# A minibinder interface with a bacterial helix-turn-helix protein

The target is a helix-turn-helix domain-containing protein from Pseudomonadota, possibly represented here by a single domain. Its site combines helical surfaces with adjoining loops and faces two helices of an 83-residue minibinder. All structures are predicted, and every binding outcome is computed from their interfaces rather than measured.

Target sequence: VRNRRLVPREPCPAAGNSLDDAERAALLAALDGQRWHVSRVAEQLGISRNTLYRKLRRHGLVRGQA

Starting binder sequence: SSGSSEDNEILAAQIMDDIKALIKKIKALPGSGSAKVRKAIAKGKALINDGGPKDARFVMRLLDSIMDLMKVHSELKAEAAAS

The two are predicted to dock like this:
């Protein structure tokens, strides 16, 4: 019983990254579904156009960049 | 296919329209002649008149500009409502 070997540590998820990734994915899905028409995306998400613009800038959501 | 370029053009056109409308609203408020507000308006107007490609970098500059305009607009509205 004195053979205390360390068990492998469970992977620690990156806090905050999962929530940001989920928001980014939801925004991308909404943009694609509405053909990138921001007024329709804002209505779909229940937020103002100004709030949507802030989220787009925060996540760097633009097309055509590698 | 270059659908990604088309998406950026759709987004850019909408942001440019919103910048134009927002500049109009800002100019209607007292205090809109300040150097800070004039600088934000000039930046937005320069982007609207830019003849360059509507690529991802251009869209990010438009987003930066409209966020600056939204901030100064909110500040001017708050000041007007407080008086």
């Amino acid at each position: 019983v004195r053979n205390r070997r360390l068990v492998p540590r469970e992977p620690c998820p990156a806090a905050g990254n999962s929530l940001d990734d989920a928001e980014r994915a939801a925004l991308l899905a909404a943009l694609d579904g509405q053909r990138w028409h921001v007024s329709r995306v804002a209505e779909q998400l229940g937020i103002s156009r100004n709030t949507l613009y802030r989220k787009l800038r925060r996540h760097g959501l633009v097309r055509g960049q590698a | 296919s270059s659908g990604s370029s088309e998406d950026n053009e759709i987004l850019a056109a909408q942001i440019m329209d919103d910048i134009k409308a927002l500049i109009k609203k800002i100019k209607a408020l007292p205090g809109s002649g300040s150097a800070k507000v004039r600088k934000a308006i000039a930046k937005g107007k320069a982007l609207i008149n830019d003849g360059g490609p509507k690529d991802a970098r251009f869209v990010m500059r438009l987003l930066d500009s409209i966020m600056d305009l939204m901030k100064v607009h909110s500040e001017l509205k708050a000041e007007a409502a407080a008086s």

In the starting model, binder helix 1 runs from target R63 past W36, H37 and V38 to R49 and Y53. Binder helix 3 lies along target N50, Y53, R54, L56 and R57 and reaches the loop containing G60 and V62. Each variant edits the binder and is compared with the reference, the best design up to that point.

## Helix 1 and its surroundings

With S4D+D18Y, predicted affinity decreases sharply. In the reference, binder S4 lies in a loop against target R63, while D18 in helix 1 forms a salt bridge with target R49 and both touches and hydrogen-bonds to Y53. The variant cannot be placed reliably on the target. Tyrosine removes the charge that pairs with R49 and adds bulk, a plausible cause, although the edits are not separated.

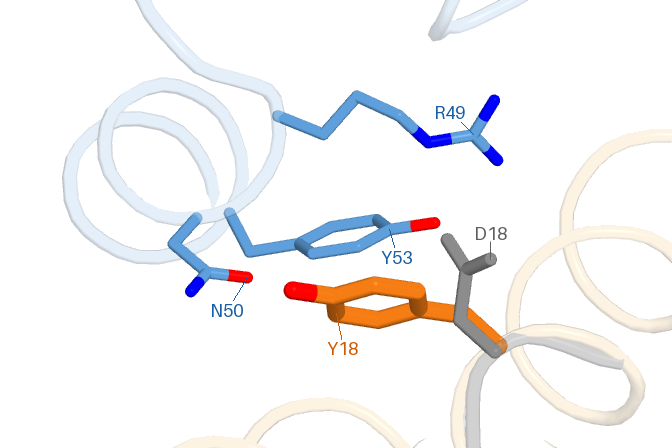
D18Y near target R49, N50 and Y53, overlaid on the reference pose, with the old side chain gray, the new one orange and target residues blue. Each close-up shows one of several predicted models, with close polar atoms joined by dashes; a bond that most other predictions lack is treated as absent in the text.

D7E+V59I leaves predicted affinity essentially unchanged, and the starting design remains the reference. Early in helix 1, E7 touches target W36 and R63 as D7 does, but lacks the salt bridge to R63. Binder S4 also loses contact with that arginine. In helix 3, I59 preserves the valine's nonpolar contact with target V62. The R63 salt bridge therefore appears dispensable in this setting.

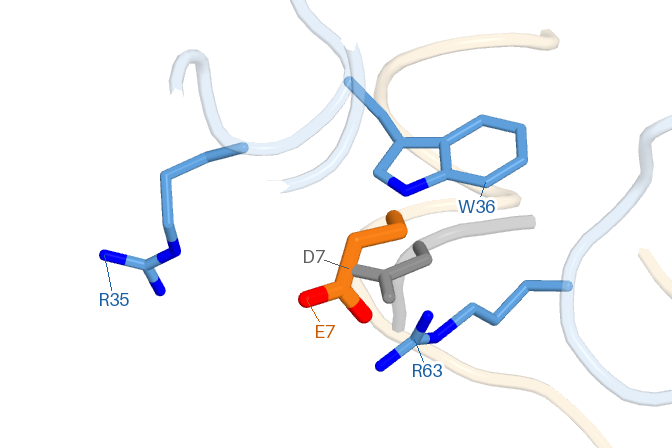
D7E beside target R35, W36 and R63.

A large decrease in predicted affinity follows Q14I+D18L. Binder Q14, in helix 1, ordinarily hydrogen-bonds to the backbone of target W36 and V38 and rests against H37 and V38, while D18 engages target R49 and Y53. Isoleucine and leucine side chains can supply neither hydrogen bonds nor charge, which may explain why the variant has no dependable pose.

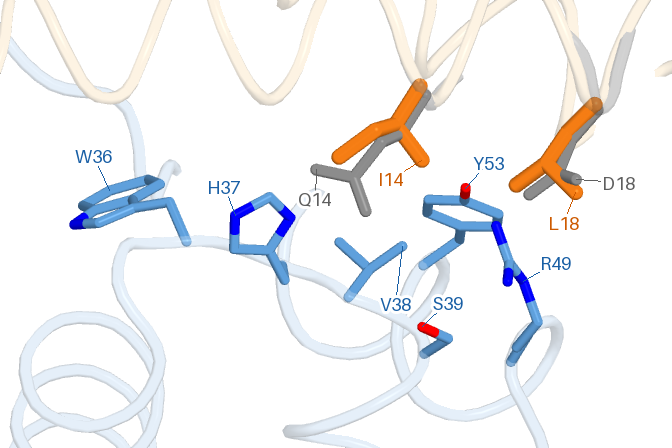
Q14I+D18L overlaid on the reference pose, with target W36, H37, V38, R49 and Y53.

For I10E+Q14I, predicted affinity also decreases steeply. Binder I10, which touches target H37 in the reference, becomes charged, and position 14 again loses its amide. The binding geometry is uncertain even though D18 remains. This fits a role for the hydrogen bonds of Q14, but I10E may contribute.

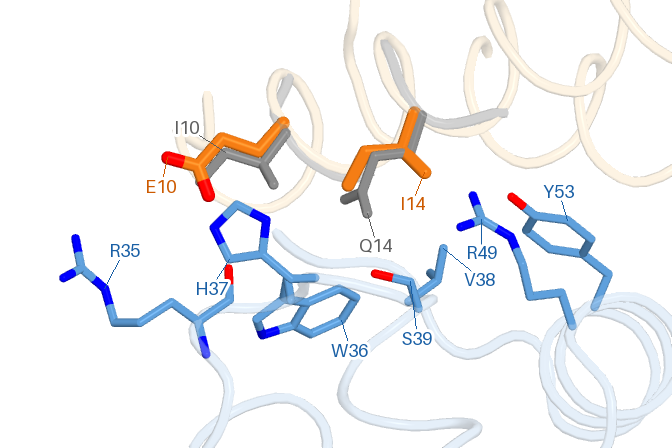
I10E+Q14I superimposed on the reference pose near target R35, W36, H37 and V38.

S4D+L11R greatly decreases predicted affinity. In the reference, binder S4 meets target R63, and L11 in helix 1 lies against target W36. No trustworthy pose emerges for the variant. A long, charged arginine may be a poor substitute for leucine on the indole ring, especially at an arginine-rich site, though an effect of S4D cannot be excluded. The starting design is still the reference.

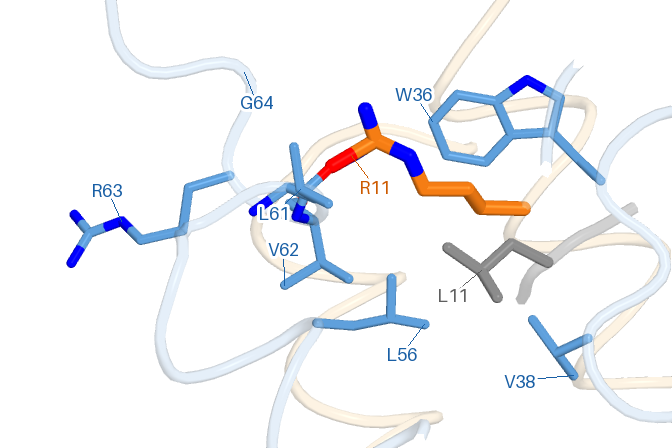
L11R among target W36, V38, L56, L61, V62 and R63.

## Helix 3 near target R54 and R57

With M67V+K71D, predicted affinity increases, and this variant becomes the reference. Both edits lie in helix 3. The smaller V67 keeps the methionine's contacts with target R54 and R57. K71 has no consistent partner, whereas D71 forms a salt bridge with target R54. Binder D64 no longer lies closely against target R57 but retains its salt bridge. Replacing a positive charge with a negative one beside arginines is a reasonable explanation, although valine may also help.

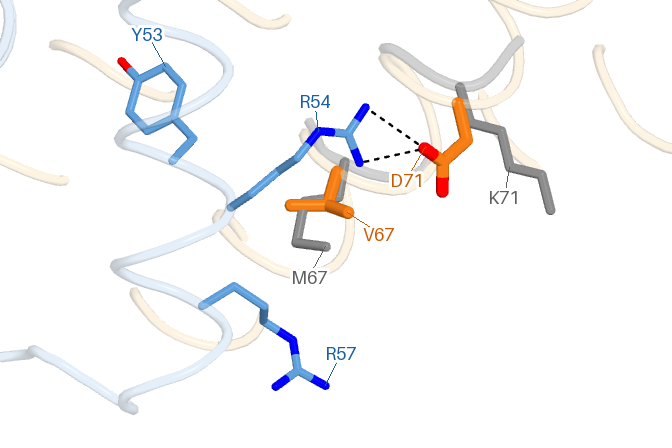
M67V+K71D facing target Y53, R54 and R57.

Predicted affinity holds steady with I19M+D68E, and neither edit is kept. Position 19 in helix 1 and position 68 in helix 3 lack persistent target contacts both before and after the change. Each edit also preserves chemical character, nonpolar at one position and acidic at the other, which fits the neutral result.

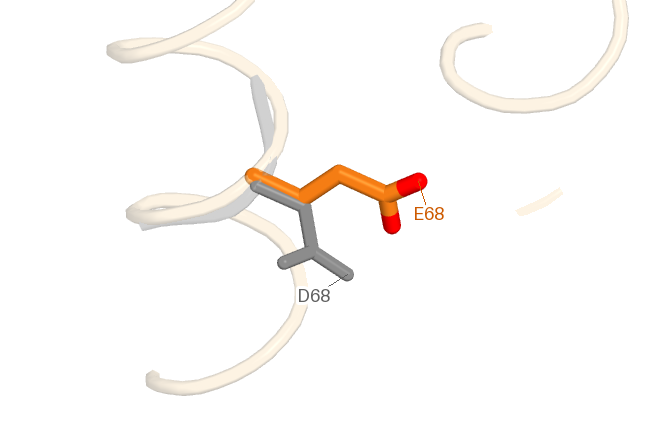
D68E, with no target residue near enough to be drawn.

## The N-terminal loop and helix 1

D7N+N8H increases predicted affinity, and both edits enter the reference. Beforehand, binder D7 touches target W36 and forms a salt bridge with R63, but also sits near the like charge of target D32. Binder N8 contacts R63 and hydrogen-bonds to its backbone. Afterward, N7 and H8 both lie against W36, and neither engages R63. Contact between the histidine and tryptophan rings may outweigh those losses. Relief of charge repulsion is also possible, but this pair does not establish it.

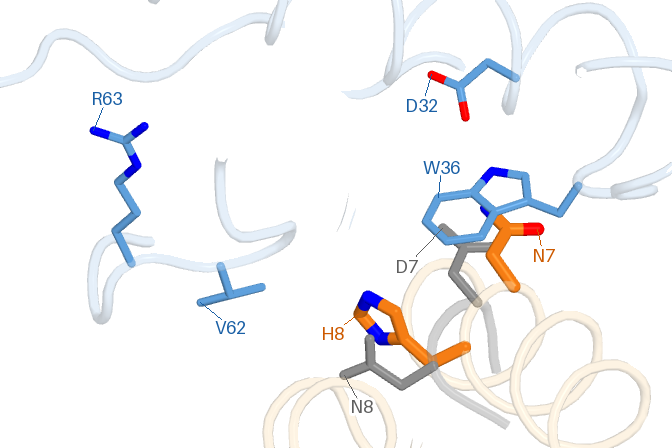
D7N+N8H with target D32, W36, V62 and R63.

S4E+E75R produces no appreciable change in predicted affinity and is set aside. Loop position 4 no longer contacts the target consistently in this reference, and glutamate does not alter that. Position 75 in helix 3 likewise has no regular partner with either charge. A salt bridge appears between binder D68 and target R57, without evident net benefit.

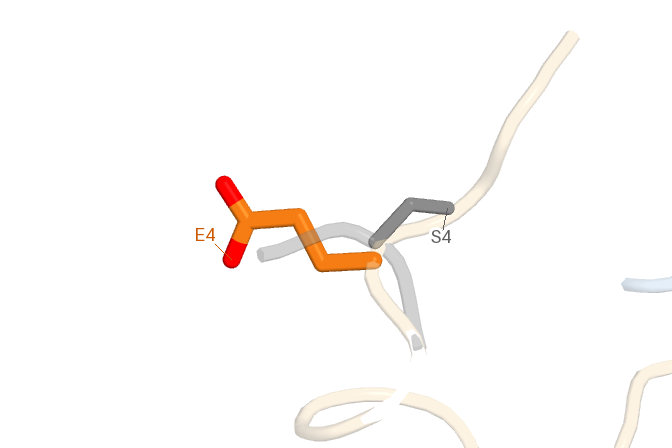
S4E, with no target residue within drawing distance.

Predicted affinity decreases markedly with Q14M+D18F. The reference uses Q14 to hydrogen-bond to the backbone of target W36 and V38, and D18 to engage target R49 and Y53. With methionine and phenylalanine, the model finds no reliable arrangement. These larger nonpolar side chains seem no better able than isoleucine and leucine to replace the polar pair.

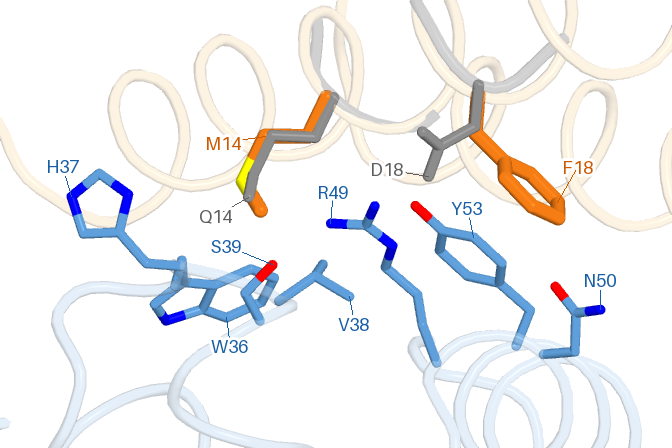
Q14M+D18F placed on the reference pose beside target W36, V38, R49 and Y53.

I15Y+D18Q likewise brings a large decrease in predicted affinity. Binder I15 and D18, about a helical turn apart, both touch target Y53 in the reference, and the variant's placement is unresolved. Glutamine can hydrogen-bond but has no charge to pair with target R49, while tyrosine at position 15 may crowd Y53. Either could account for the result.

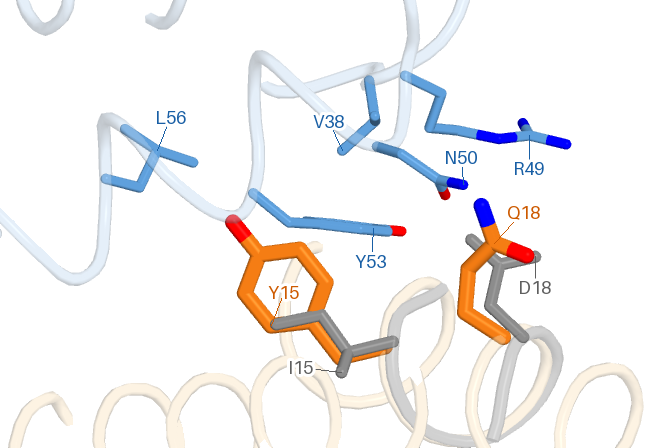
I15Y+D18Q overlaid on the reference pose, with target V38, R49, N50, Y53 and L56.

With N7D+E9R, predicted affinity increases, making this variant the reference. The restored D7 touches target W36, as N7 does, and returns a negative charge to the vicinity of target D32. Position 9 in helix 1 has no stable target contact as either glutamate or arginine. The contacts do not explain the gain, but it argues against repulsion from D32 being a major constraint.

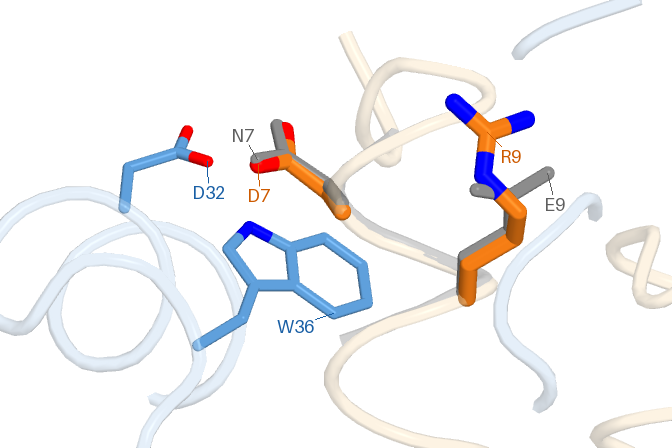
N7D+E9R near target D32 and W36.

G3E+D7K leaves predicted affinity about level and is not carried forward. In the N-terminal loop, G3 only grazes target W36, and E3 has no regular contact. K7 stays against W36 while removing the like-charge pairing with target D32. The neutral result suggests that charge at position 7 matters little.

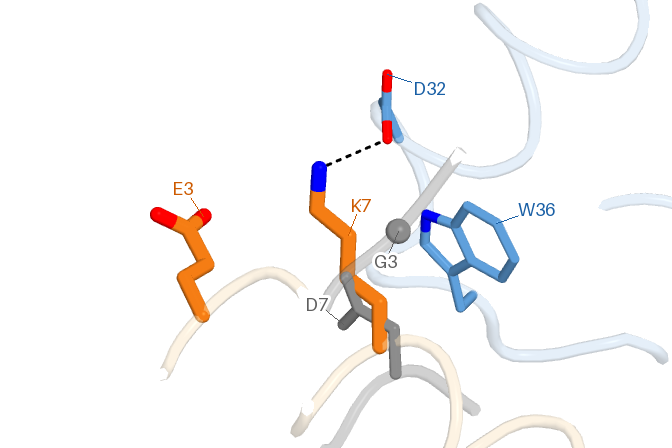
G3E+D7K with target D32 and W36.

## Helix 3 along target Y53, L56 and R57

For L63E+D71N, predicted affinity decreases sharply. Binder L63 in helix 3 nestles against target Y53, L56 and R57, whereas E63 retains only L56. N71 hydrogen-bonds to target R54 in place of the salt bridge. Elsewhere, binder H8 loses target W36, and M60 shifts from target R57 and G60 to R63. Added contacts of binder D18 with target R49 and binder V59 with target V62 do not compensate. A charge in a largely nonpolar patch and the lost ion pair may both contribute.

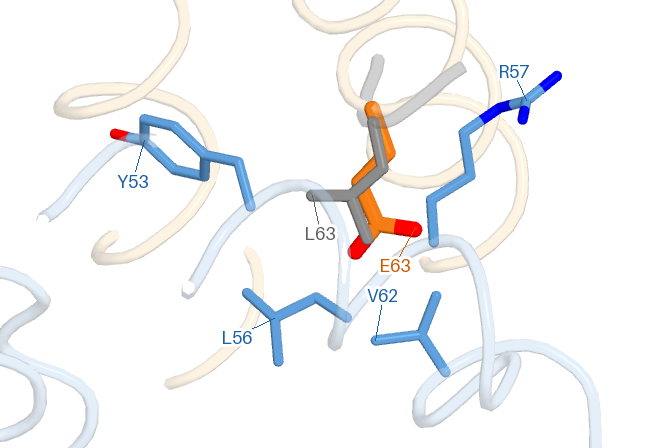
L63E beside target Y53, L56, R57 and V62.

D18A+L63F strongly decreases predicted affinity. Alanine removes the carboxylate that engages target R49 and Y53, and phenylalanine puts a rigid ring where leucine fits against target Y53, L56 and R57. The resulting pose is too uncertain to interpret. Because every other variant that replaces D18 also fares poorly, this one cannot show whether F63 alone is tolerated.

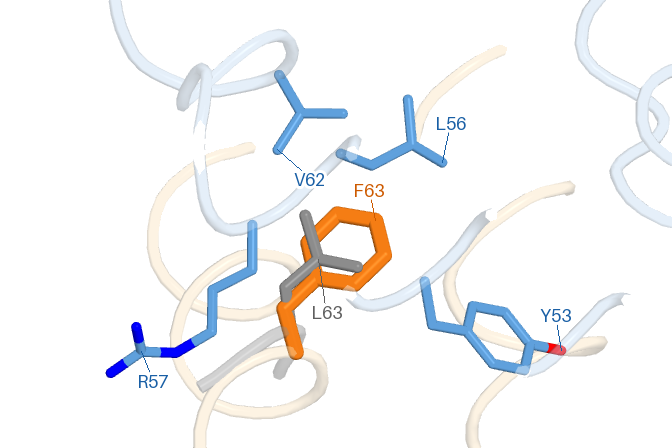
L63F with target Y53, L56, R57 and V62.

Predicted affinity decreases with D7E+V67M. Like D7, E7 touches target W36 and lies near D32. M67 meets target R54 and R57 as V67 does, and binder D64 again lies closely against R57. These similar contacts offer no clear cause. Since D7E also occurs in an earlier neutral variant, a preference for valine at position 67 is plausible, though not isolated.

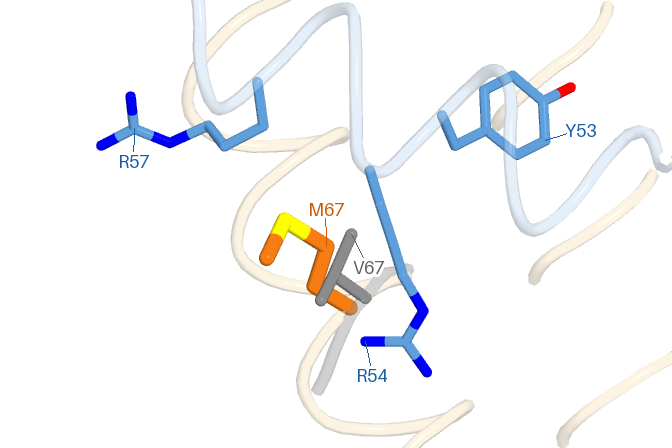
V67M facing target Y53, R54 and R57.

After D7N+D64S, predicted affinity is much the same, so the reference stands. N7 maintains contact with target W36 without a like charge near D32. In helix 3, S64 only brushes target R57, with which D64 forms a salt bridge, and binder M60 gains contact with target V62. That salt bridge seems either dispensable or offset by the other changes.

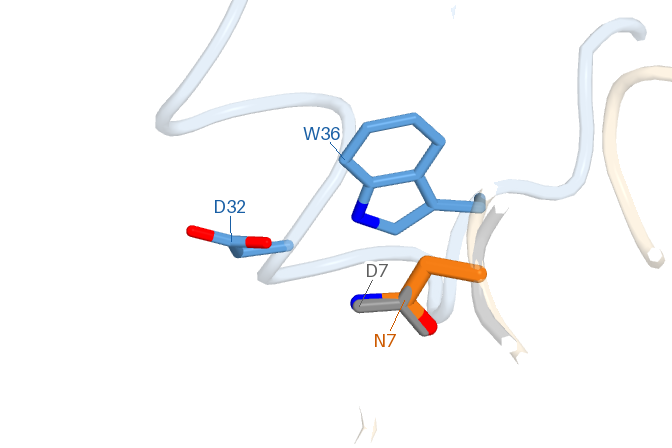
D7N beside target D32 and W36.

## The interface as a whole

The best design is the reference established by N7D+E9R. It differs from the start by N8H+E9R+M67V+K71D, since position 7 returns to aspartate. Its predicted affinity is far higher than that of the starting design, and its interface is modelled with confidence.

Final binder sequence: SSGSSEDHRILAAQIMDDIKALIKKIKALPGSGSAKVRKAIAKGKALINDGGPKDARFVMRLLDSIVDLMDVHSELKAEAAAS

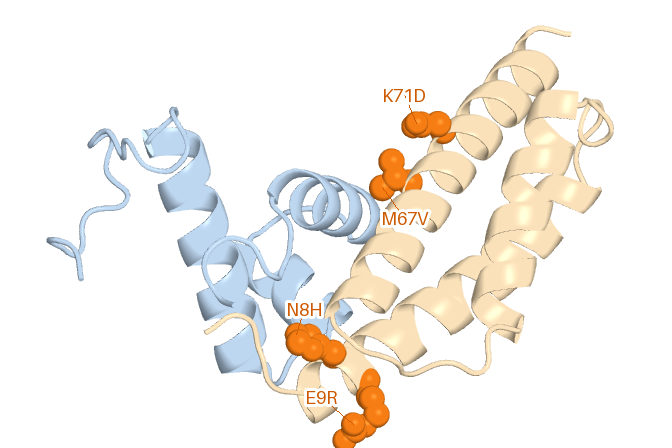
The final complex, with the target pale blue, the binder pale orange and side chains that differ from the start shown as orange spheres.

On binder helix 1, the predictions favor an amide at Q14 for the backbone of target W36 and V38, and a carboxylate at D18 for target R49 and Y53. Around these polar contacts, binder H8, I10 and L11 cover target W36, and I15 meets Y53. On helix 3, they favor an aliphatic L63 against target Y53, L56 and R57, together with a compact V67 and an acidic D71 beside target R54. Because all edits come in pairs, these preferences are inferences.

Position 7 accepts acidic, neutral or basic side chains, and the salt bridges to target R63 and R57 appear optional. The predictions disfavor variants that make position 14 nonpolar, remove the charge at 18, put a bulky ring at 15, or introduce charge at 11 or 63. Overall, they favor a binder that satisfies the target's exposed loop backbone, pairs acids with R49 and R54, and sets well-fitting nonpolar side chains against W36 and Y53.